# Designing a Minibinder Against McrA

The target is the 5-methylcytosine-specific restriction endonuclease McrA from Hymenobacter.

Target sequence, possibly a single domain: MCPTPTTAATTDRPKRTQGQNWITPKKRLAIYLRDGFCCAYCGKGIEAGVTLTLDHLKPYSLGGAISDHKNLITACLNCNSARGNRSLKAFVEVSAAYHQREGQEVLAYIRRQVRRVLKTKVAGEMLAQRGSCRKVLDEVQGGRPV

Starting binder sequence: MKSASKALAKFVISRIEFYIKLAKKFGIKNSKKVEKSLKKVEKYLENSPKNSVDFLRDIQDDVQDLFLETLAKIRN

Backbone model:
């Protein structure tokens, strides 16, 4: 999910998974680039039509860092919603079985991805040339080159 | 080191195919060379049923890095 910036509604503490104001568009795109535009849990990529979002490894409601890329992984909307506030290990055990993947391989992938350096210069250039993260995602999915 | 599951191998191959499609779509200089290199890797993986988890992850990282380097050069 890479929407245009909007004002997010909040209650006691800003929700980090609502809207786009909790992370810059450049950093969001850099994380999608790091993760190859695919969901860590089910393995489906943006080319399959899924909506990409960023999932906090340690949820914000449990004190997880808001925008630290070491606490963020790309996930499709369905998997992100299904996880809720469950621990990474608990969710992956159920999700991997459902998606006919090996849970230990999924966990190892996530641990490897969050250690990778973000290519923020590349993300910045892509964003500048297309005008928004949404336009970058549309182009990558197989849409128009704008 | 344990052999990777078939699901992991399929996942890595799907990422290679994704990057081939993107390279072709953007018509970038050297896209045919990048496509040719990626197709060789894909064919190797399809014909090599015993690949370690670490090897497949290294291939996946290398493929992504090659694609990103190609994108950066075109937009400079």
């Amino acid at each position: 999910m890479c929407p245009t910036p909007t004002t997010a509604a909040t209650t006691d503490r800003p929700k980090r998974t609502q809207g786009q104001n909790w992370i810059t568009p450049k950093k969001r795109l850099a994380i999608y680039l790091r993760d190859g535009f695919c969901c860590a849990y089910c393995g489906k990529g943006i080319e399959a039509g899924v909506t990409l979002t960023l999932d906090h490894l340690k949820p914000y409601s449990l004190g997880g860092a808001i925008s630290d890329h070491k606490n963020l992984i790309t996930a499709c909307l369905n998997c992100n919603s299904a996880r809720g506030n469950r621990s990474l290990k608990a969710f992956v055990e159920v999700s991997a079985a459902y998606h006919q993947r090996e849970g230990q391989e999924v966990l190892a992938y996530i641990r490897r991805q969050v250690r990778r350096v973000l290519k923020t210069k590349v993300a910045g250039e892509m964003l500048a040339q297309r005008g928004s993260c949404r336009k970058v995602l549309d182009e990558v999915q197989g849409g128009r080159p704008v | 080191m344990k052999s990777a599951s078939k699901a992991l191998a399929k996942f890595v191959i799907s990422r290679i195919e994704f990057y081939i499609k993107l390279a072709k779509k953007f018509g970038i200089k050297n896209s045919k060379k990048v496509e040719k290199s990626l197709k060789k890797v894909e064919k190797y993986l399809e014909n090599s049923p015993k690949n370690s988890v670490d090897f497949l992850r290294d291939i996946q990282d290398d493929v992504q890095d090659l694609f990103l380097e190609t994108l950066a050069k075109i937009r400079n």

Every outcome here is computed from a predicted structure, and nothing has been measured.

## 1. Leu8Met

Binder Leu8, in the first helix, rests against target Glu105. What happens when flexible methionine takes its place?

Leu8Met is predicted to weaken binding, so the starting design remains the baseline, the best design so far. Methionine touches the same glutamate, and the contacts do not explain the loss.

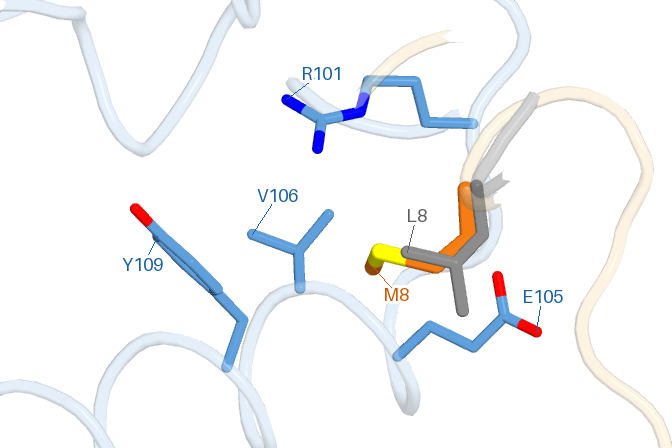
Leu8Met is shown near target Glu105 and Tyr109, with the old side chain gray, the new one orange and target residues blue. Here and below, any dashes link polar atoms that lie close in one sampled model; the discussion ignores those that don't recur across predictions.

## 2. Gln64Lys

In the binder's third helix, Gln64 hydrogen-bonds to target Arg116 and the backbone of Leu33 and Arg34. How does lysine fare here?

Gln64Lys ranks worse and is dropped. Of those bonds, only the one to target Arg34 survives. The substitution also puts a positive charge beside target Arg116, which probably repels it.

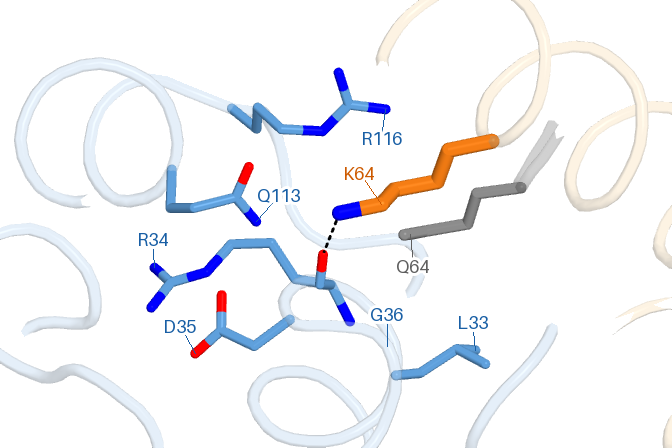
Gln64Lys appears with target Leu33, Arg34 and Arg116.

## 3. Gln64Ser

What if binder Gln64, with its bonds to target Leu33, Arg34 and Arg116, becomes a small, neutral serine?

Gln64Ser ranks about the same, and the baseline stays. Serine only grazes target Leu33 and Arg116, suggesting that glutamine's hydrogen bonds bring little net benefit.

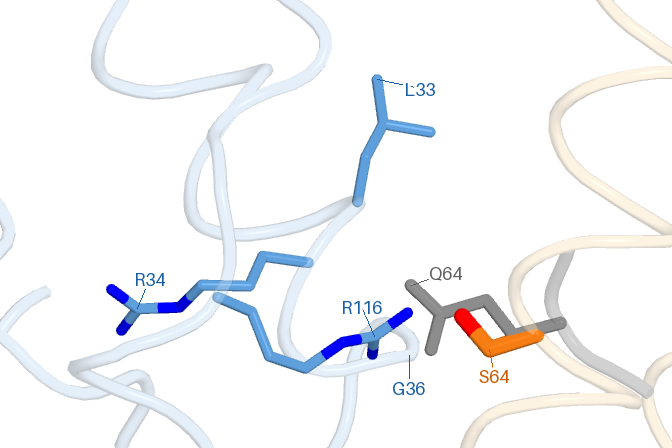
Gln64Ser is drawn beside target Leu33, Arg34 and Arg116.

## 4. Ser5Glu

Binder Ser5 sits in a loop, with side-chain and backbone hydrogen bonds to target Glu105. What does glutamate do in its place?

Predicted affinity decreases sharply, and Ser5Glu is discarded. The new residue has no lasting target contact. Lost hydrogen bonds and repulsion between the glutamates probably outweigh a new salt bridge from binder Arg57 to target Glu105.

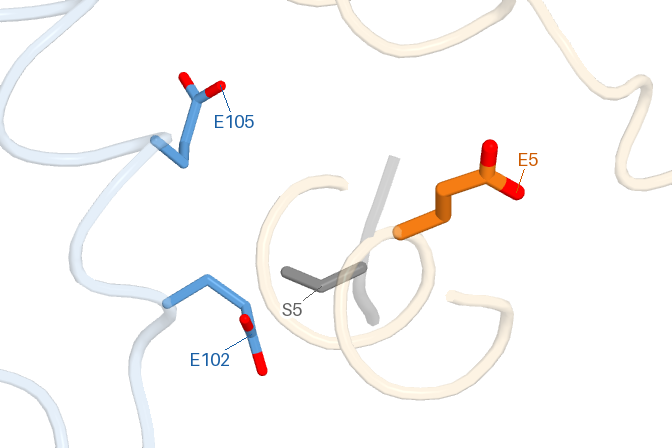
Ser5Glu is shown with target Glu102 and Glu105.

## 5. Leu71Phe

Late in the binder's third helix, Leu71 lies against target Met126. How does a larger, aromatic side chain compare?

Leu71Phe is predicted to strengthen binding and joins the baseline. Phenylalanine keeps target Met126, reaches Arg130 and Val140, and adds a backbone hydrogen bond with Arg130. The broad ring probably covers nonpolar surface that leucine leaves exposed.

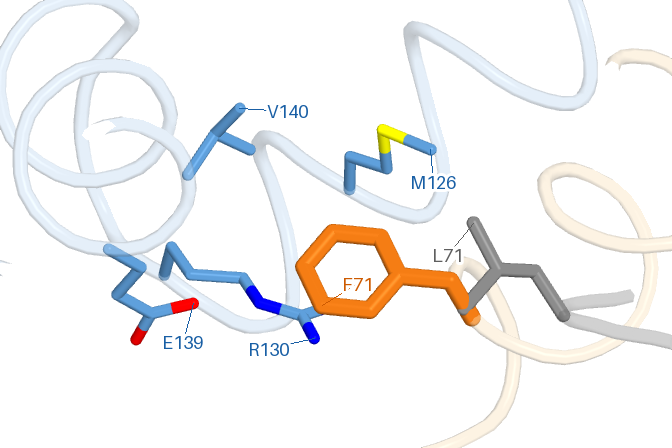
Leu71Phe appears among target Met126, Arg130, Glu139 and Val140.

## 6. Asp61Ala

Binder Asp61, in the third helix, forms salt bridges with target Arg112 and Arg116. What follows from trimming it to alanine?

Asp61Ala is predicted to impair binding and is set aside. Alanine makes no persistent contact, and binder Asp58 also loses its bridge to target Arg112. The acid likely helps offset the positive charge of this patch.

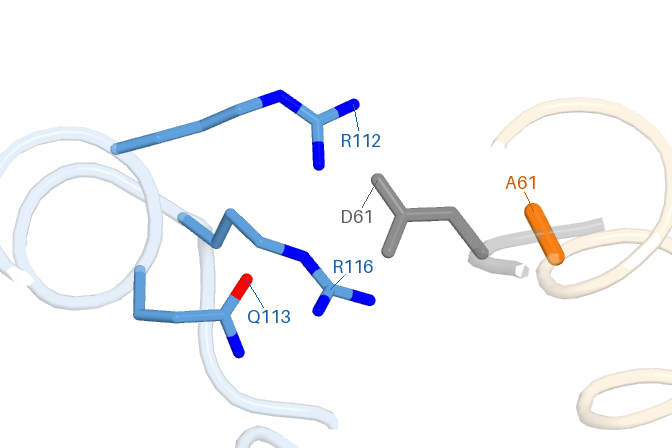
Asp61Ala is drawn with target Arg112, Gln113 and Arg116.

## 7. Ser5Thr

Threonine is serine with an extra methyl group. Can it stand in for binder Ser5 in hydrogen-bonding to target Glu105?

Ser5Thr ranks far worse, so serine stays. Threonine merely brushes target Glu105, and binder Leu8 loses contact with that residue too. Since glutamate also disrupts these bonds, the loop may have room for only a small, unbranched side chain.

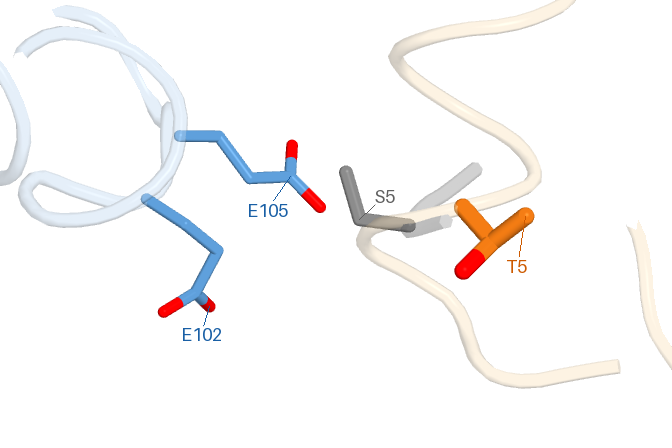
Ser5Thr appears near target Glu102 and Glu105.

## 8. Phe26Arg

Binder Phe26, in the first helix, leans on target Glu139. Does giving that acid a positively charged partner matter?

Phe26Arg leaves predicted affinity about level and is not kept. Arginine forms a salt bridge with target Glu139 but also approaches target Arg130, so attraction and repulsion may cancel.

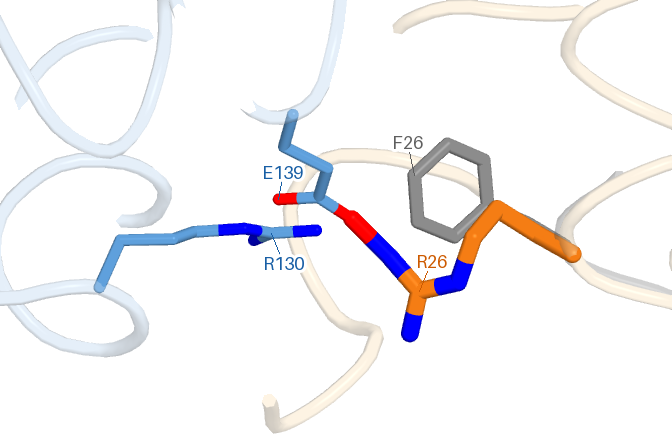
Phe26Arg is shown with target Arg130 and Glu139.

## 9. Gln64Glu

In the current baseline, binder Gln64 hydrogen-bonds to the backbone of target Leu33, Arg34 and Gly36. What does an acid of similar shape do?

Gln64Glu is predicted to diminish binding and is dropped. It trades those bonds for a salt bridge to target Arg116, while binder Asp58 loses its bridge to target Arg112. With serine tolerated and both charges disfavored, the site seems to prefer neutrality, perhaps because shielding a charge from water is costly.

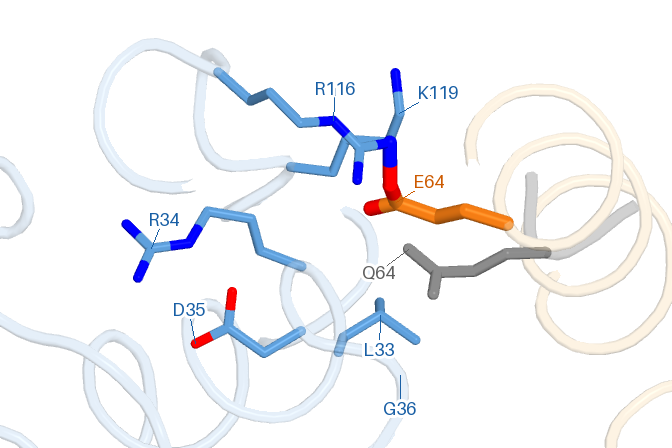
Gln64Glu is drawn with target Leu33, Arg34, Gly36 and Arg116.

## 10. Asp65Ile

Binder Asp65, in the third helix, forms a salt bridge with target Arg116 and touches Lys119. How does hydrophobic isoleucine fare?

Predicted affinity decreases with Asp65Ile, leaving the baseline unchanged. Isoleucine still meets target Lys119 but cannot form the bridge. As at binder position 61, these basic neighbors appear to favor an acid.

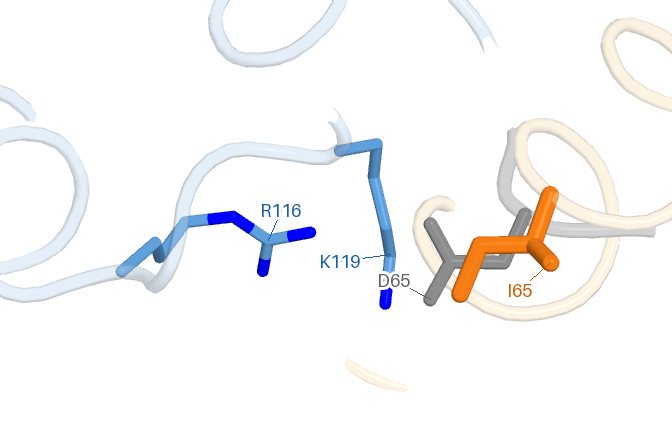
Asp65Ile appears beside target Arg116 and Lys119.

## 11. Ala72Leu

Near the end of the binder's third helix, Ala72 contacts target Met126. What comes of adding bulk here?

Ala72Leu is predicted to boost binding and is carried forward alongside Leu71Phe. Leucine lies against target Glu125 and Met126 and gains a backbone hydrogen bond with Gln129. Fuller coverage of this target helix probably compensates as binder Asp58 and Asp61 lose their bridges to target Arg112.

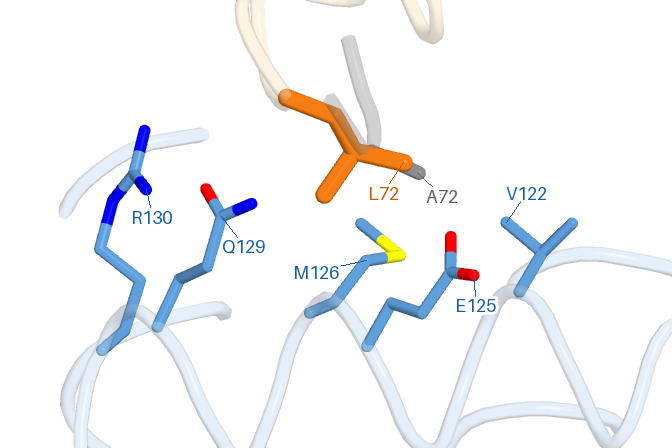
Ala72Leu is shown with target Glu125, Met126 and Gln129.

## 12. Asn76Arg

Asn76, in the binder's terminal loop, has no stable contact with the target. Does a long, charged arginine change anything?

Asn76Arg ranks about level with the baseline and is not adopted. Arginine finds no lasting partner either, probably remaining in solvent.

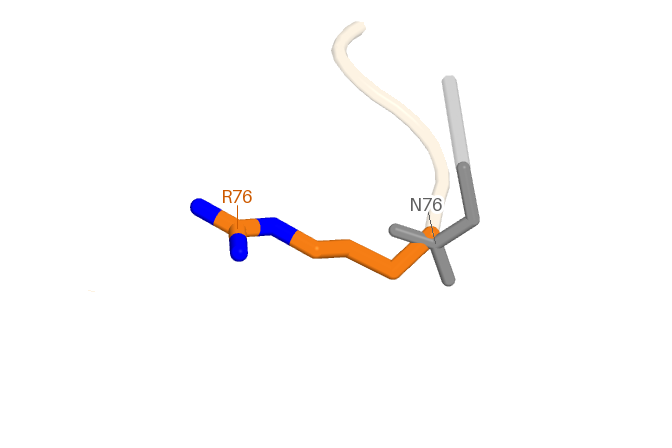
Asn76Arg is shown with no target residue close enough to draw.

## 13. Tyr19Arg

Binder Tyr19, in the first helix, only skims target Leu33, Gly36 and Phe37. What happens when arginine replaces it?

Tyr19Arg is predicted to weaken binding greatly and is discarded. Arginine lightly touches target Leu33 and Gly36, but the binder shifts position. Although salt bridges form elsewhere, binder Gln64 loses its packing against target Leu33 and its hydrogen bond to Lys119. Tyrosine may help seat the binder in a way its sparse contacts do not reveal.

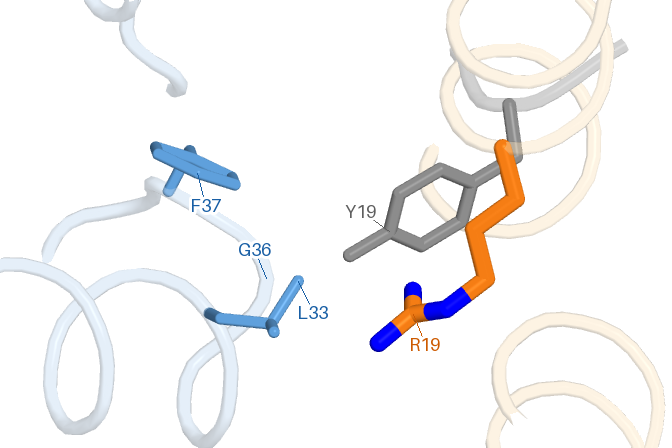
Tyr19Arg appears with target Leu33, Gly36 and Phe37.

## 14. Arg57Trp

Binder Arg57, in the third helix, now lies against target Arg112 despite their shared positive charge. How does uncharged tryptophan compare?

Predicted binding is essentially unchanged with Arg57Trp, so the baseline stands. The rings contact target Tyr109 and Arg112. Removing the like-charge pairing brings no clear gain, suggesting that it costs little.

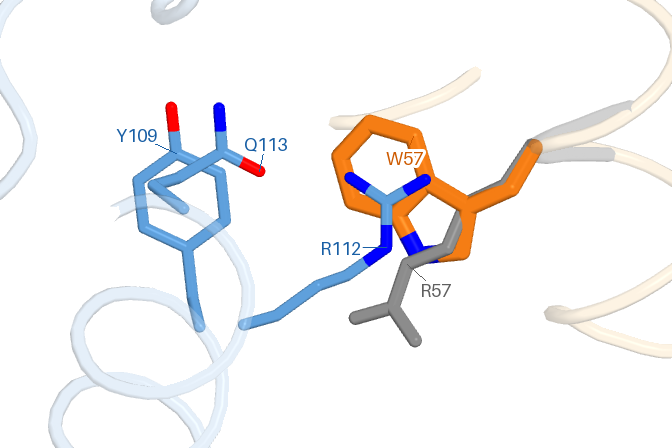
Arg57Trp is drawn near target Tyr109, Arg112 and Gln113.

## 15. Arg57His

What if the smaller ring of histidine replaces binder Arg57 beside target Arg112?

Arg57His also ranks about the same and is not retained. Like tryptophan, histidine meets target Tyr109 and Arg112, so this position seems tolerant of differences in size and charge.

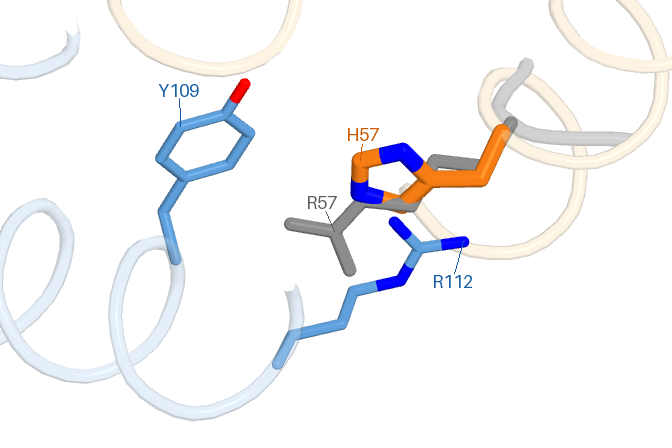
Arg57His is shown beside target Tyr109 and Arg112.

## 16. Leu8Phe

Binder Leu8 still rests against target Glu105. What does an aromatic ring do there?

Leu8Phe makes no clear difference to predicted affinity, and leucine stays. Phenylalanine reaches target Tyr109 as well as Glu105. Given the methionine variant's poorer ranking, shape or flexibility may matter more here than added contact.

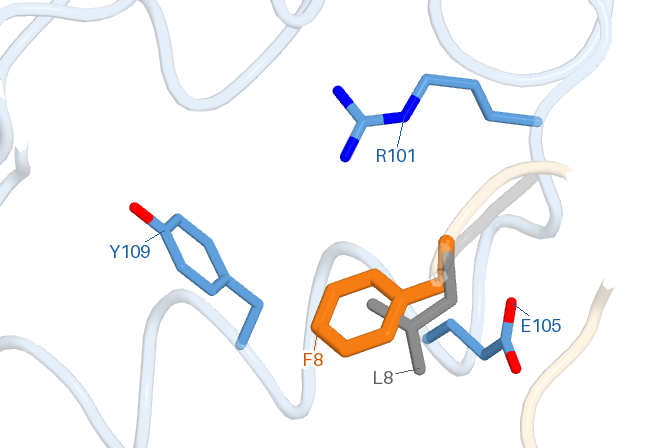
Leu8Phe appears with target Arg101, Glu105 and Tyr109.

## What the predictions favor

The best design overall is Leu71Phe+Ala72Leu, which ranks far better than the start and has a confidently predicted interface.

Final binder sequence: MKSASKALAKFVISRIEFYIKLAKKFGIKNSKKVEKSLKKVEKYLENSPKNSVDFLRDIQDDVQDLFLETFLKIRN

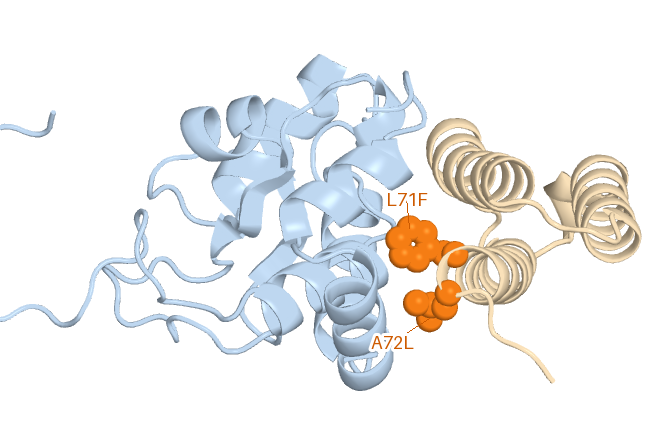
The final complex shows the target in pale blue and the binder in pale orange, with the Leu71Phe+Ala72Leu side chains as orange spheres.

The predictions favor large hydrophobic side chains around target Met126. Binder Phe71 and Leu72 each improve predicted binding there, alongside Phe67 and Leu68. In the first helix, binder Phe11, Phe18 and Leu22 provide further packing, and Arg15 pairs with target Glu47, although no variant tests these four.

Among polar positions, the predictions favor serine at binder position 5 for hydrogen bonds to target Glu105, acids at 61 and 65 facing target Arg116 and Lys119, and a neutral side chain at 64. Binder position 8 accepts leucine or phenylalanine, while 26, 57 and 76 tolerate the substitutions tried.

The predictions argue against enlarging binder Ser5, making Asp61 or Asp65 nonpolar, placing either charge at 64 or using methionine at 8. They also favor keeping binder Tyr19 over arginine, however light its contacts look.